Side-chain substitutions in a minibinder against a DUF721 domain-containing protein

The site on this DUF721 domain-containing protein from Comamonadaceae posed a problem of mixed chemistry: a binder had to cover helices rich in leucine, alanine and methionine, together with neighbouring strands, while accommodating the charged groups around them. All structures and binding effects described here were computed, and none was measured.

Target sequence: MNRRQTPFTLQQAADESPTLAGLMARARDADLRLKAVEDLIPAGMRAGIQAGPAEGSDWCLLVNGSAAAAKLRQLGPMLVTRLRARGWDVATIRIKVRGQPR

Starting binder sequence: MSIKKELKKYYKKLEKLKELVEELLEKELKKSGDPKSPRARIIKRIIAFIKRFLKIVARFIDIGPDAWLAYLLEALKELVKEIKRFLKEEKR

Computed backbone of the complex, before any changes:
Amino acid sequence: MNRRQTPFTLQQAADESPTLAGLMARARDADLRLKAVEDLIPAGMRAGIQAGPAEGSDWCLLVNGSAAAAKLRQLGPMLVTRLRARGWDVATIRIKVRGQPR
Amino acid sequence: MSIKKELKKYYKKLEKLKELVEELLEKELKKSGDPKSPRARIIKRIIAFIKRFLKIVARFIDIGPDAWLAYLLEALKELVKEIKRFLKEEKR
């Protein structure tokens, strides 16, 4: 109808916007997934890992360097098992190396 | 134009709009002389919201799947439109 008749700020609209709320929830979900598996990841690698959002049953992690990527790929089945035990519907964890196109 | 290129384009548009909203805040503070005015508080909240959105875009642009990035782009376009509308309505 008439948006100019609403006294609310963009902040209030954003807090109640389904689109933005969904984006924020997905960012929070990514953080929670990483926290749920972080004890399975060697301590020296943790600072270099960035959690991506989930898409369906796929989840993506971004890492620095091919050595870290290879290690995380080896850990993949263990991470999937942990996430599923905690209630997430995860089938695949993709490991992406920073600076690679895929 | 790729989804990533469009996201970068709209990211820059949002950054410029944030600067315009920041200029609006400066004018409001000079006009009212009251940093706690209800209007100044609303404008500050809008600036904080824009900053948070920019961080989300920057965080996920290199890692998100194409479908997710397209969804993010739609949200970004909507936000740019709303801020432009807000700035226009601030004319008296």
């Amino acid at each position: 109808m008439n948006r100019r008749q609403t006294p609310f700020t963009l902040q209030q609209a954003a807090d109640e916007s389904p689109t933005l709320a969904g984006l924020m929830a997905r960012a929070r979900d990514a953080d929670l997934r990483l926290k749920a598996v972080e004890d399975l990841i060697p301590a020296g690698m943790r600072a270099g890992i960035q959690a991506g959002p989930a898409e369906g049953s796929d989840w993506c992690l971004l890492v620095n360097g091919s050595a870290a990527a290879a290690k995380l790929r080896q850990l993949g089945p263990m991470l999937v098992t942990r996430l599923r035990a905690r209630g997430w519907d995860v089938a695949t964890i993709r490991i992406k190396v920073r600076g690679q196109p895929r | 134009m790729s989804i990533k290129k469009e996201l970068k384009k709209y990211y820059k548009k949002l950054e410029k709009l944030k600067e315009l909203v920041e200029e609006l805040l400066e004018k409001e503070l000079k006009k009212s002389g009251d940093p706690k005015s209800p209007r100044a508080r609303i404008i500050k909240r809008i600036i904080a919201f824009i900053k948070r959105f920019l961080k989300i875009v920057a965080r996920f642009i290199d890692i998100g799947p194409d479908a997710w990035l397209a969804y993010l782009l739609e949200a970004l376009k909507e936000l740019v439109k709303e801020i432009k509308r807000f700035l226009k309505e601030e004319k008296r």

The 92-residue binder met the target through its second and third helices and the loop between them. Each candidate was made from the running best, initially the starting design, and compared with it.

With F49S, the binder was predicted to bind the target just as tightly. In the second helix, F49 had rested against target A14 and L20, whereas serine only grazed target D15. The contacts did not explain why losing the ring cost so little. The substitution was not retained.

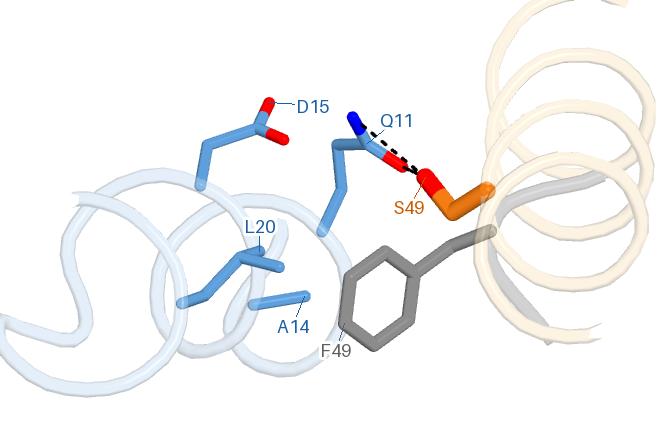
F49S beside target Q11, A14, D15 and L20, with the old side chain gray, the new one orange and target residues blue. Only one of the repeated predictions is pictured each time, with dashes for its possible hydrogen bonds; the text counts only contacts that most of the models share.

In terms of predicted binding, R52E with R59T was a step backward. These second-helix arginines had supplied a contact with target M24 and a salt bridge to target D31, respectively, and the variant could not be placed reliably. Threonine cannot form that bridge, a plausible cost, although the two effects were not separated.

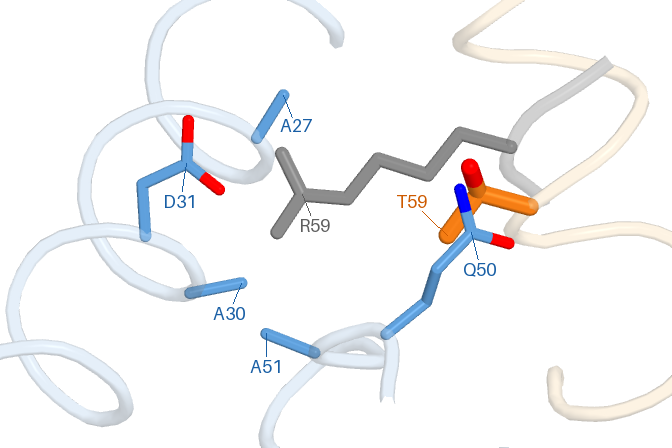
R59T near target A27, D31, Q50 and A51.

The computed verdict on F53D was detrimental. In the second helix, F53 had covered target L20 and L23, and no dependable complex emerged without it. Burying a carboxylate against two leucines would probably cost hydration with nothing in return.

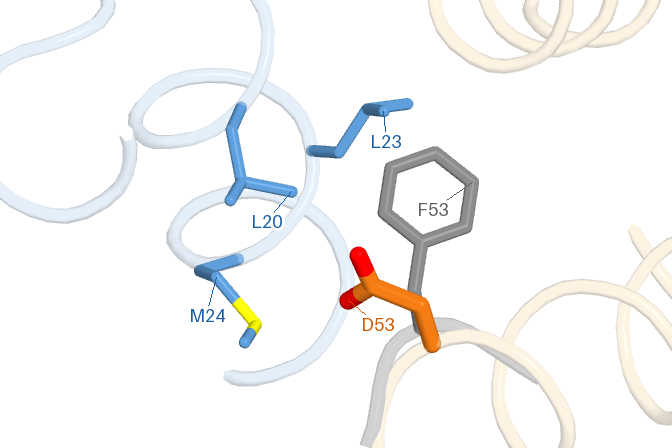
F53D laid onto the earlier design's pose, with target L20, L23 and M24.

In silico, A75E lowered affinity for the target. A75, in the third helix, had lightly touched target T19 and L23, and the variant's placement was uncertain. A longer, charged side chain may have fitted poorly so near a leucine.

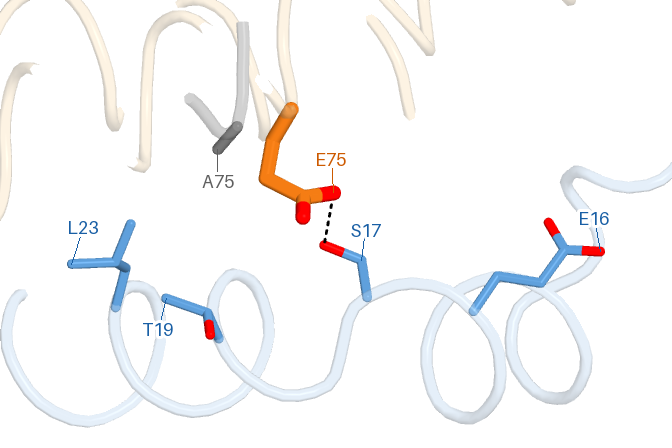
A75E near target E16, S17, T19 and L23.

With Y71Q, the binder was predicted to bind more tightly. The third-helix tyrosine had lain against target T19 and L23, and glutamine kept only L23. Binder W68 gained a hydrogen bond to the backbone of target L23, and binder I63 and P65 reached target A51 and P53, respectively, although binder F53 lost target L23. The slimmer side chain perhaps let the nearby loop settle. This candidate became the running best.

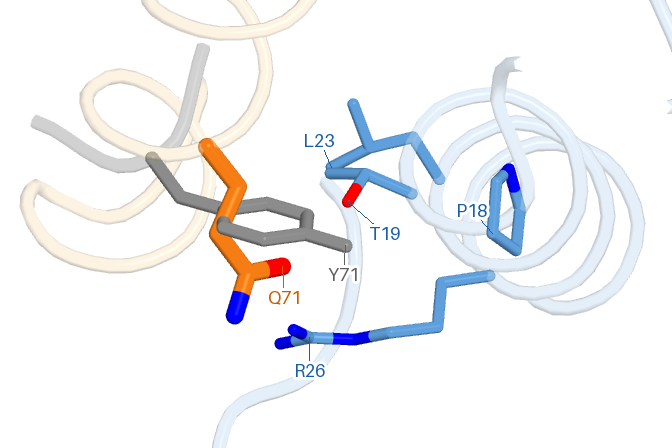
Y71Q with target P18, T19, L23 and R26.

For predicted binding, E78Q was neither a gain nor a loss. The binder shifted on the target, but neither side chain made a lasting contact from this third-helix position, which may explain why removing the charge mattered little. The running best was unchanged.

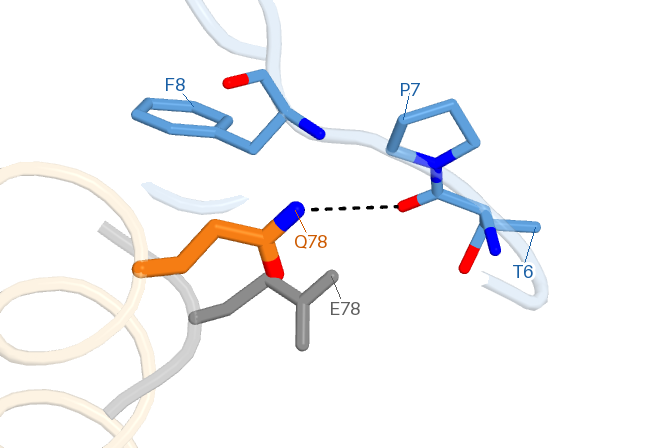
E78Q with target T6, P7 and F8.

The combination of I42T and R59H was computed to be detrimental. In the second helix, threonine gave up the contact of I42 with target P7, while histidine kept a backbone hydrogen bond to target Q50 but lost the D31 salt bridge. The binder moved, and its W68 hydrogen bond and Q71 contact with target L23 disappeared. The result again suggested a role for the arginine, without isolating it.

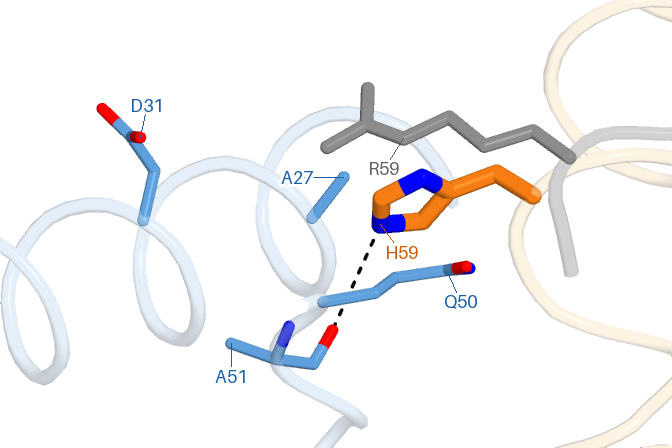
R59H near target A27, D31, Q50 and A51.

In silico, R52F, I63R, Q71M and E82F together lowered affinity sharply. Binder R52 and E82 had made no persistent contacts, Q71 had touched target L23, and I63, late in the second helix, had nestled against target A51, G52, C60, L61 and L62. No reliable arrangement was found for the variant. Arginine on that largely nonpolar strand surface was a likely liability, though any of the four could have contributed.

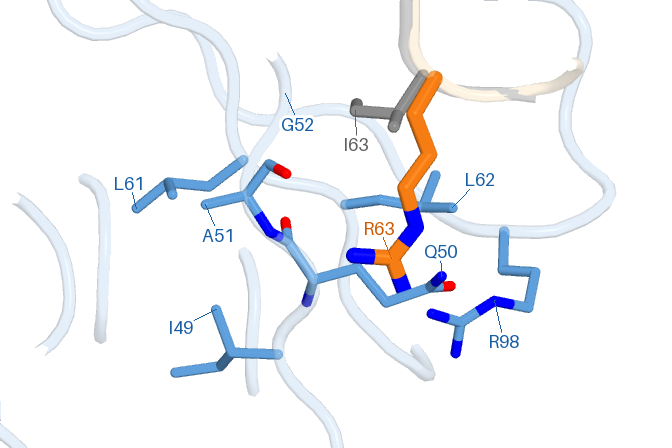
I63R laid onto the earlier design's pose, with target A51, G52, L61, L62 and R98.

With F60I and G64A, the binder was predicted to bind far less tightly. F60, in the second helix, had spanned target A27 and P53, linking helix to strand, while loop residue G64 had brushed P53. The variant's position was unresolved. Isoleucine may have lacked the ring's reach, or alanine may have strained a turn suited to glycine.

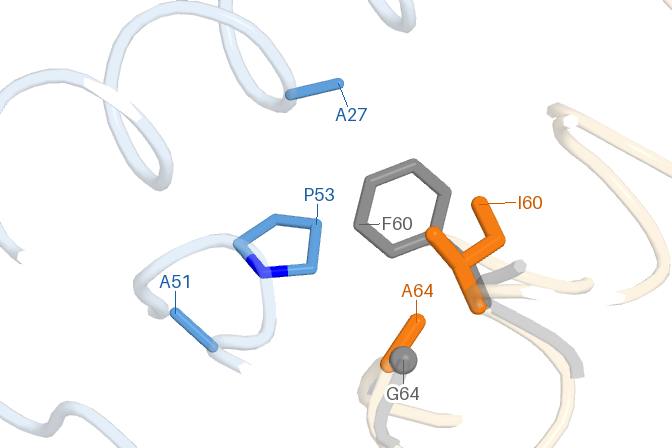
F60I and G64A laid onto the earlier design's pose, with target A27, A51 and P53.

In predicted binding, L72I with F86K fell behind the running best. In the third helix, L72 had leaned on target L23, while F86 had no consistent partner. The variant yielded no trustworthy complex, so the contacts could not show which substitution was responsible.

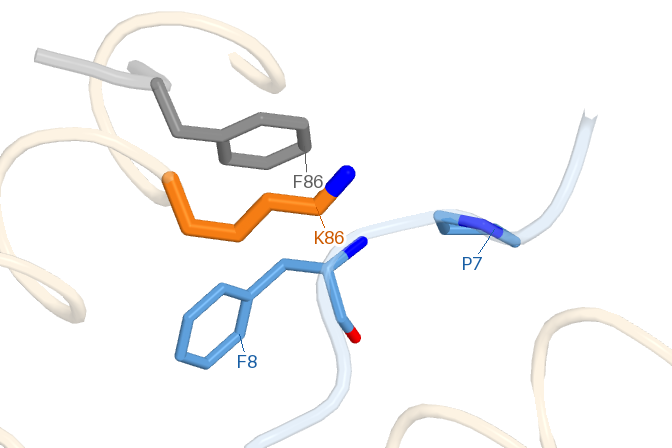
F86K near target P7 and F8.

The pairing of W68D and L72I was computed to be beneficial. The loop tryptophan had hydrogen-bonded to target L23 and touched L23, R26 and P53; aspartate instead formed a salt bridge with R26. I72 only skimmed target L23. As the binder repositioned, its F49, F53 and I56 gained target M24, L23 and A27, respectively, while F49 lost L20 and I63 lost A51 and L61. Charge pairing and closer helix packing may both have helped, and L72I was evidently tolerable in this setting. Both substitutions were carried forward.

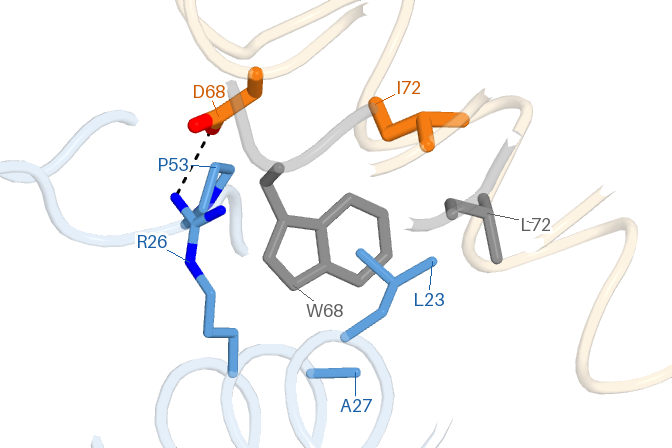
W68D and L72I with target L23, R26, A27 and P53.

In silico, R52Y reduced affinity. Binder R52 had made glancing contact with target Q11 and M24, and tyrosine settled against M24. Binder I72 gained target L23, but binder F49 lost target A14. The ring may have disturbed its neighbour, although these small exchanges did not clearly explain the decline.

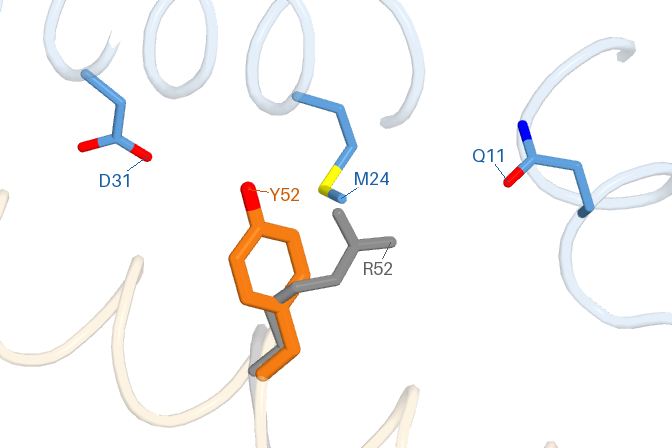
R52Y near target Q11, M24 and D31.

With D62A, the binder was expected to bind more tightly. This second-helix residue hydrogen-bonded to target K96 through its backbone, so alanine preserved the bond. The only other change was the loss of binder I63's contact with target P53. The contacts left the gain unexplained, though shedding an unpaired carboxylate may have eased desolvation. D62A entered the running best.

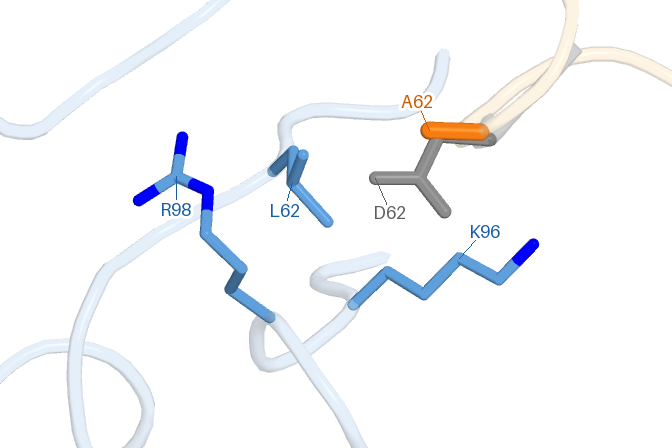
D62A beside target L62, K96 and R98.

In terms of predicted binding, I63F with P65A was a large step backward. Phenylalanine kept the isoleucine's contacts with target Q50, G52, C60 and L62 and added A51, P53 and L61. However, alanine lost the loop proline's contact with target E55, binder R59 lost its hydrogen bond and packing with target A51, and binder A62 lost its bond to target K96. The ring may have wedged the binder off the strands, or removing proline may have loosened the loop.

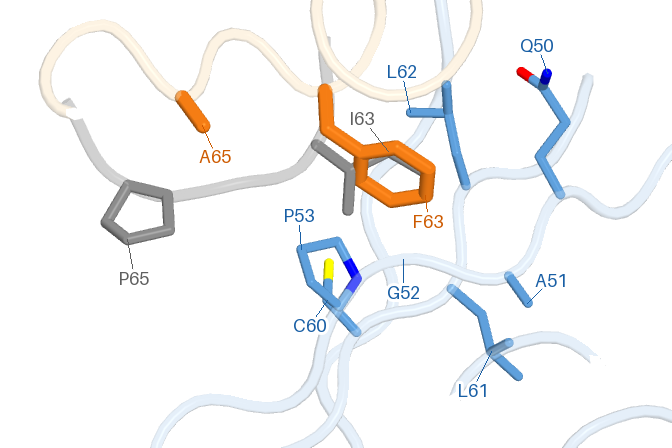
I63F and P65A with target Q50, G52, P53, C60 and L62.

The set I42Y, I56L, I63M and E78L was computed to be strongly detrimental. Binder Y42 newly engaged target P7 and F8, hydrogen-bonding to the F8 backbone, and L56 added target L23 to M24 and A27. M63 lost target Q50 but made a backbone hydrogen bond to K96. L78 touched target S17, giving up the glutamate's hydrogen bond to it and contact with L20. Binder I46 traded target L10 for F8, while binder F49 and R59 lost packing with target A14 and A51. The new contacts apparently came at the expense of the existing fit, with no single cause identifiable.

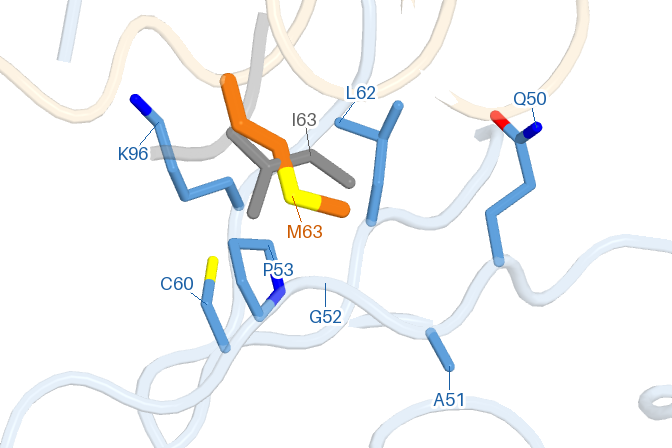
I63M with target G52, C60, L62 and K96.

In silico, A58D with E82L raised affinity. Binder position 58, in the second helix, stayed clear of the target. In the third helix, E82 had touched target A13, and leucine reached L10 as well. Binder I46, A75 and L79 gained target F8, L23 and L20, respectively, while binder E78 lost its S17 hydrogen bond and L20 contact. Leucine plausibly suited this nonpolar patch better than a carboxylate, although it was not tested alone. Both substitutions were kept.

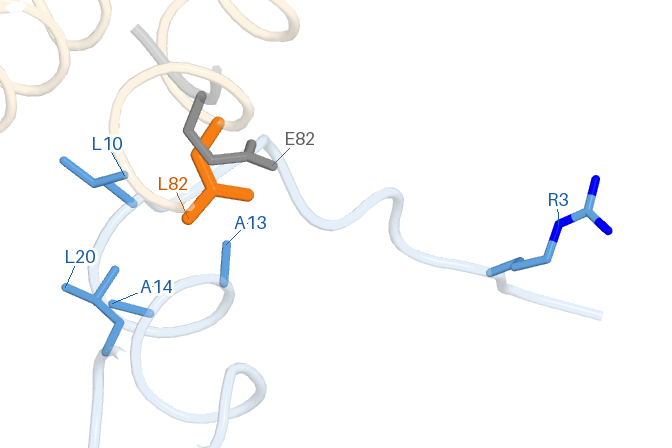
E82L near target L10, A13, A14 and L20.

With K18I, I63V, E78Q and E89R, the binder was predicted to bind more tightly. Binder position 18, in the first helix, made no contact, and position 89 remained marginal, grazing target T6 as well as F8. V63 kept target C60 and gained P53, relinquishing Q50, G52 and L62. Where E78 had only brushed target S17, Q78 lay along S17, T19 and L20 and hydrogen-bonded to the backbone of the latter two. Binder I56 and A62 gained target L23 and L62, and binder D66 formed a salt bridge with target R94. The binder lost its A62 bond to K96, P65 contact with E55 and D68 bridge to R26. The amide may have capped the target helix, but E78Q alone had been neutral earlier, so any benefit probably depended on context. All four were retained.

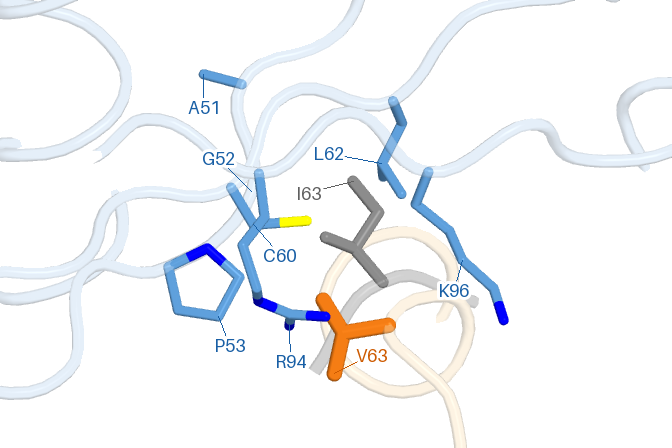
I63V with target G52, P53, C60, L62 and R94.

This candidate was the best overall, with a confidently modelled interface and far better predicted binding than the starting design. It carried K18I, A58D, D62A, I63V, W68D, Y71Q, L72I, E78Q, E82L and E89R.

Final binder sequence: MSIKKELKKYYKKLEKLIELVEELLEKELKKSGDPKSPRARIIKRIIAFIKRFLKIVDRFIAVGPDADLAQILEALKQLVKLIKRFLKREKR

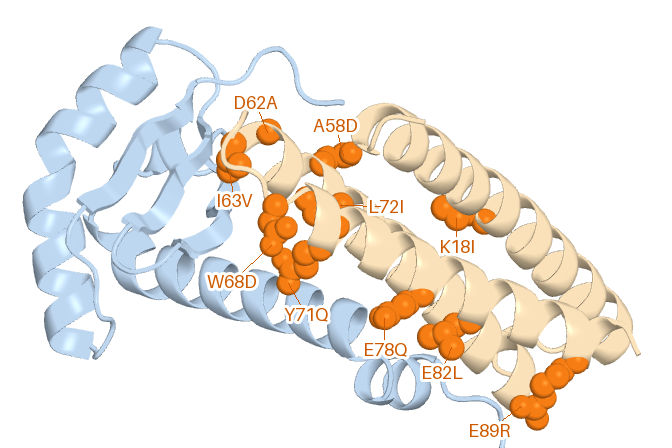
The final complex, with the target pale blue, the binder pale orange and side chains that differ from the start as orange spheres.

The predictions favored a nonpolar face over the target's helices. Binder F53, I56 and F60 covered the stretch from target L20 to A27, with a small A75 alongside, while binder I46, L79, L82 and I83 gathered around target L10. Binder F49 also contributed contacts, but had tolerated serine in the starting design. At the strands, the favored designs had alanine at binder position 62 and a compact, branched side chain at 63. Polar groups fitted where they had partners: binder R59 with target D31, D66 with R94, Q71 with R26, and Q78 with the backbone of T19 and L20.

The predictions disfavored acidic side chains at binder positions 53 and 75, and tyrosine at 52. Replacing binder R59 or F60, or putting arginine, phenylalanine or methionine at 63, also accompanied losses, though always alongside other substitutions. Added contacts were not enough in themselves, since candidates that gained them while disturbing neighbouring interactions could be predicted to bind much less tightly.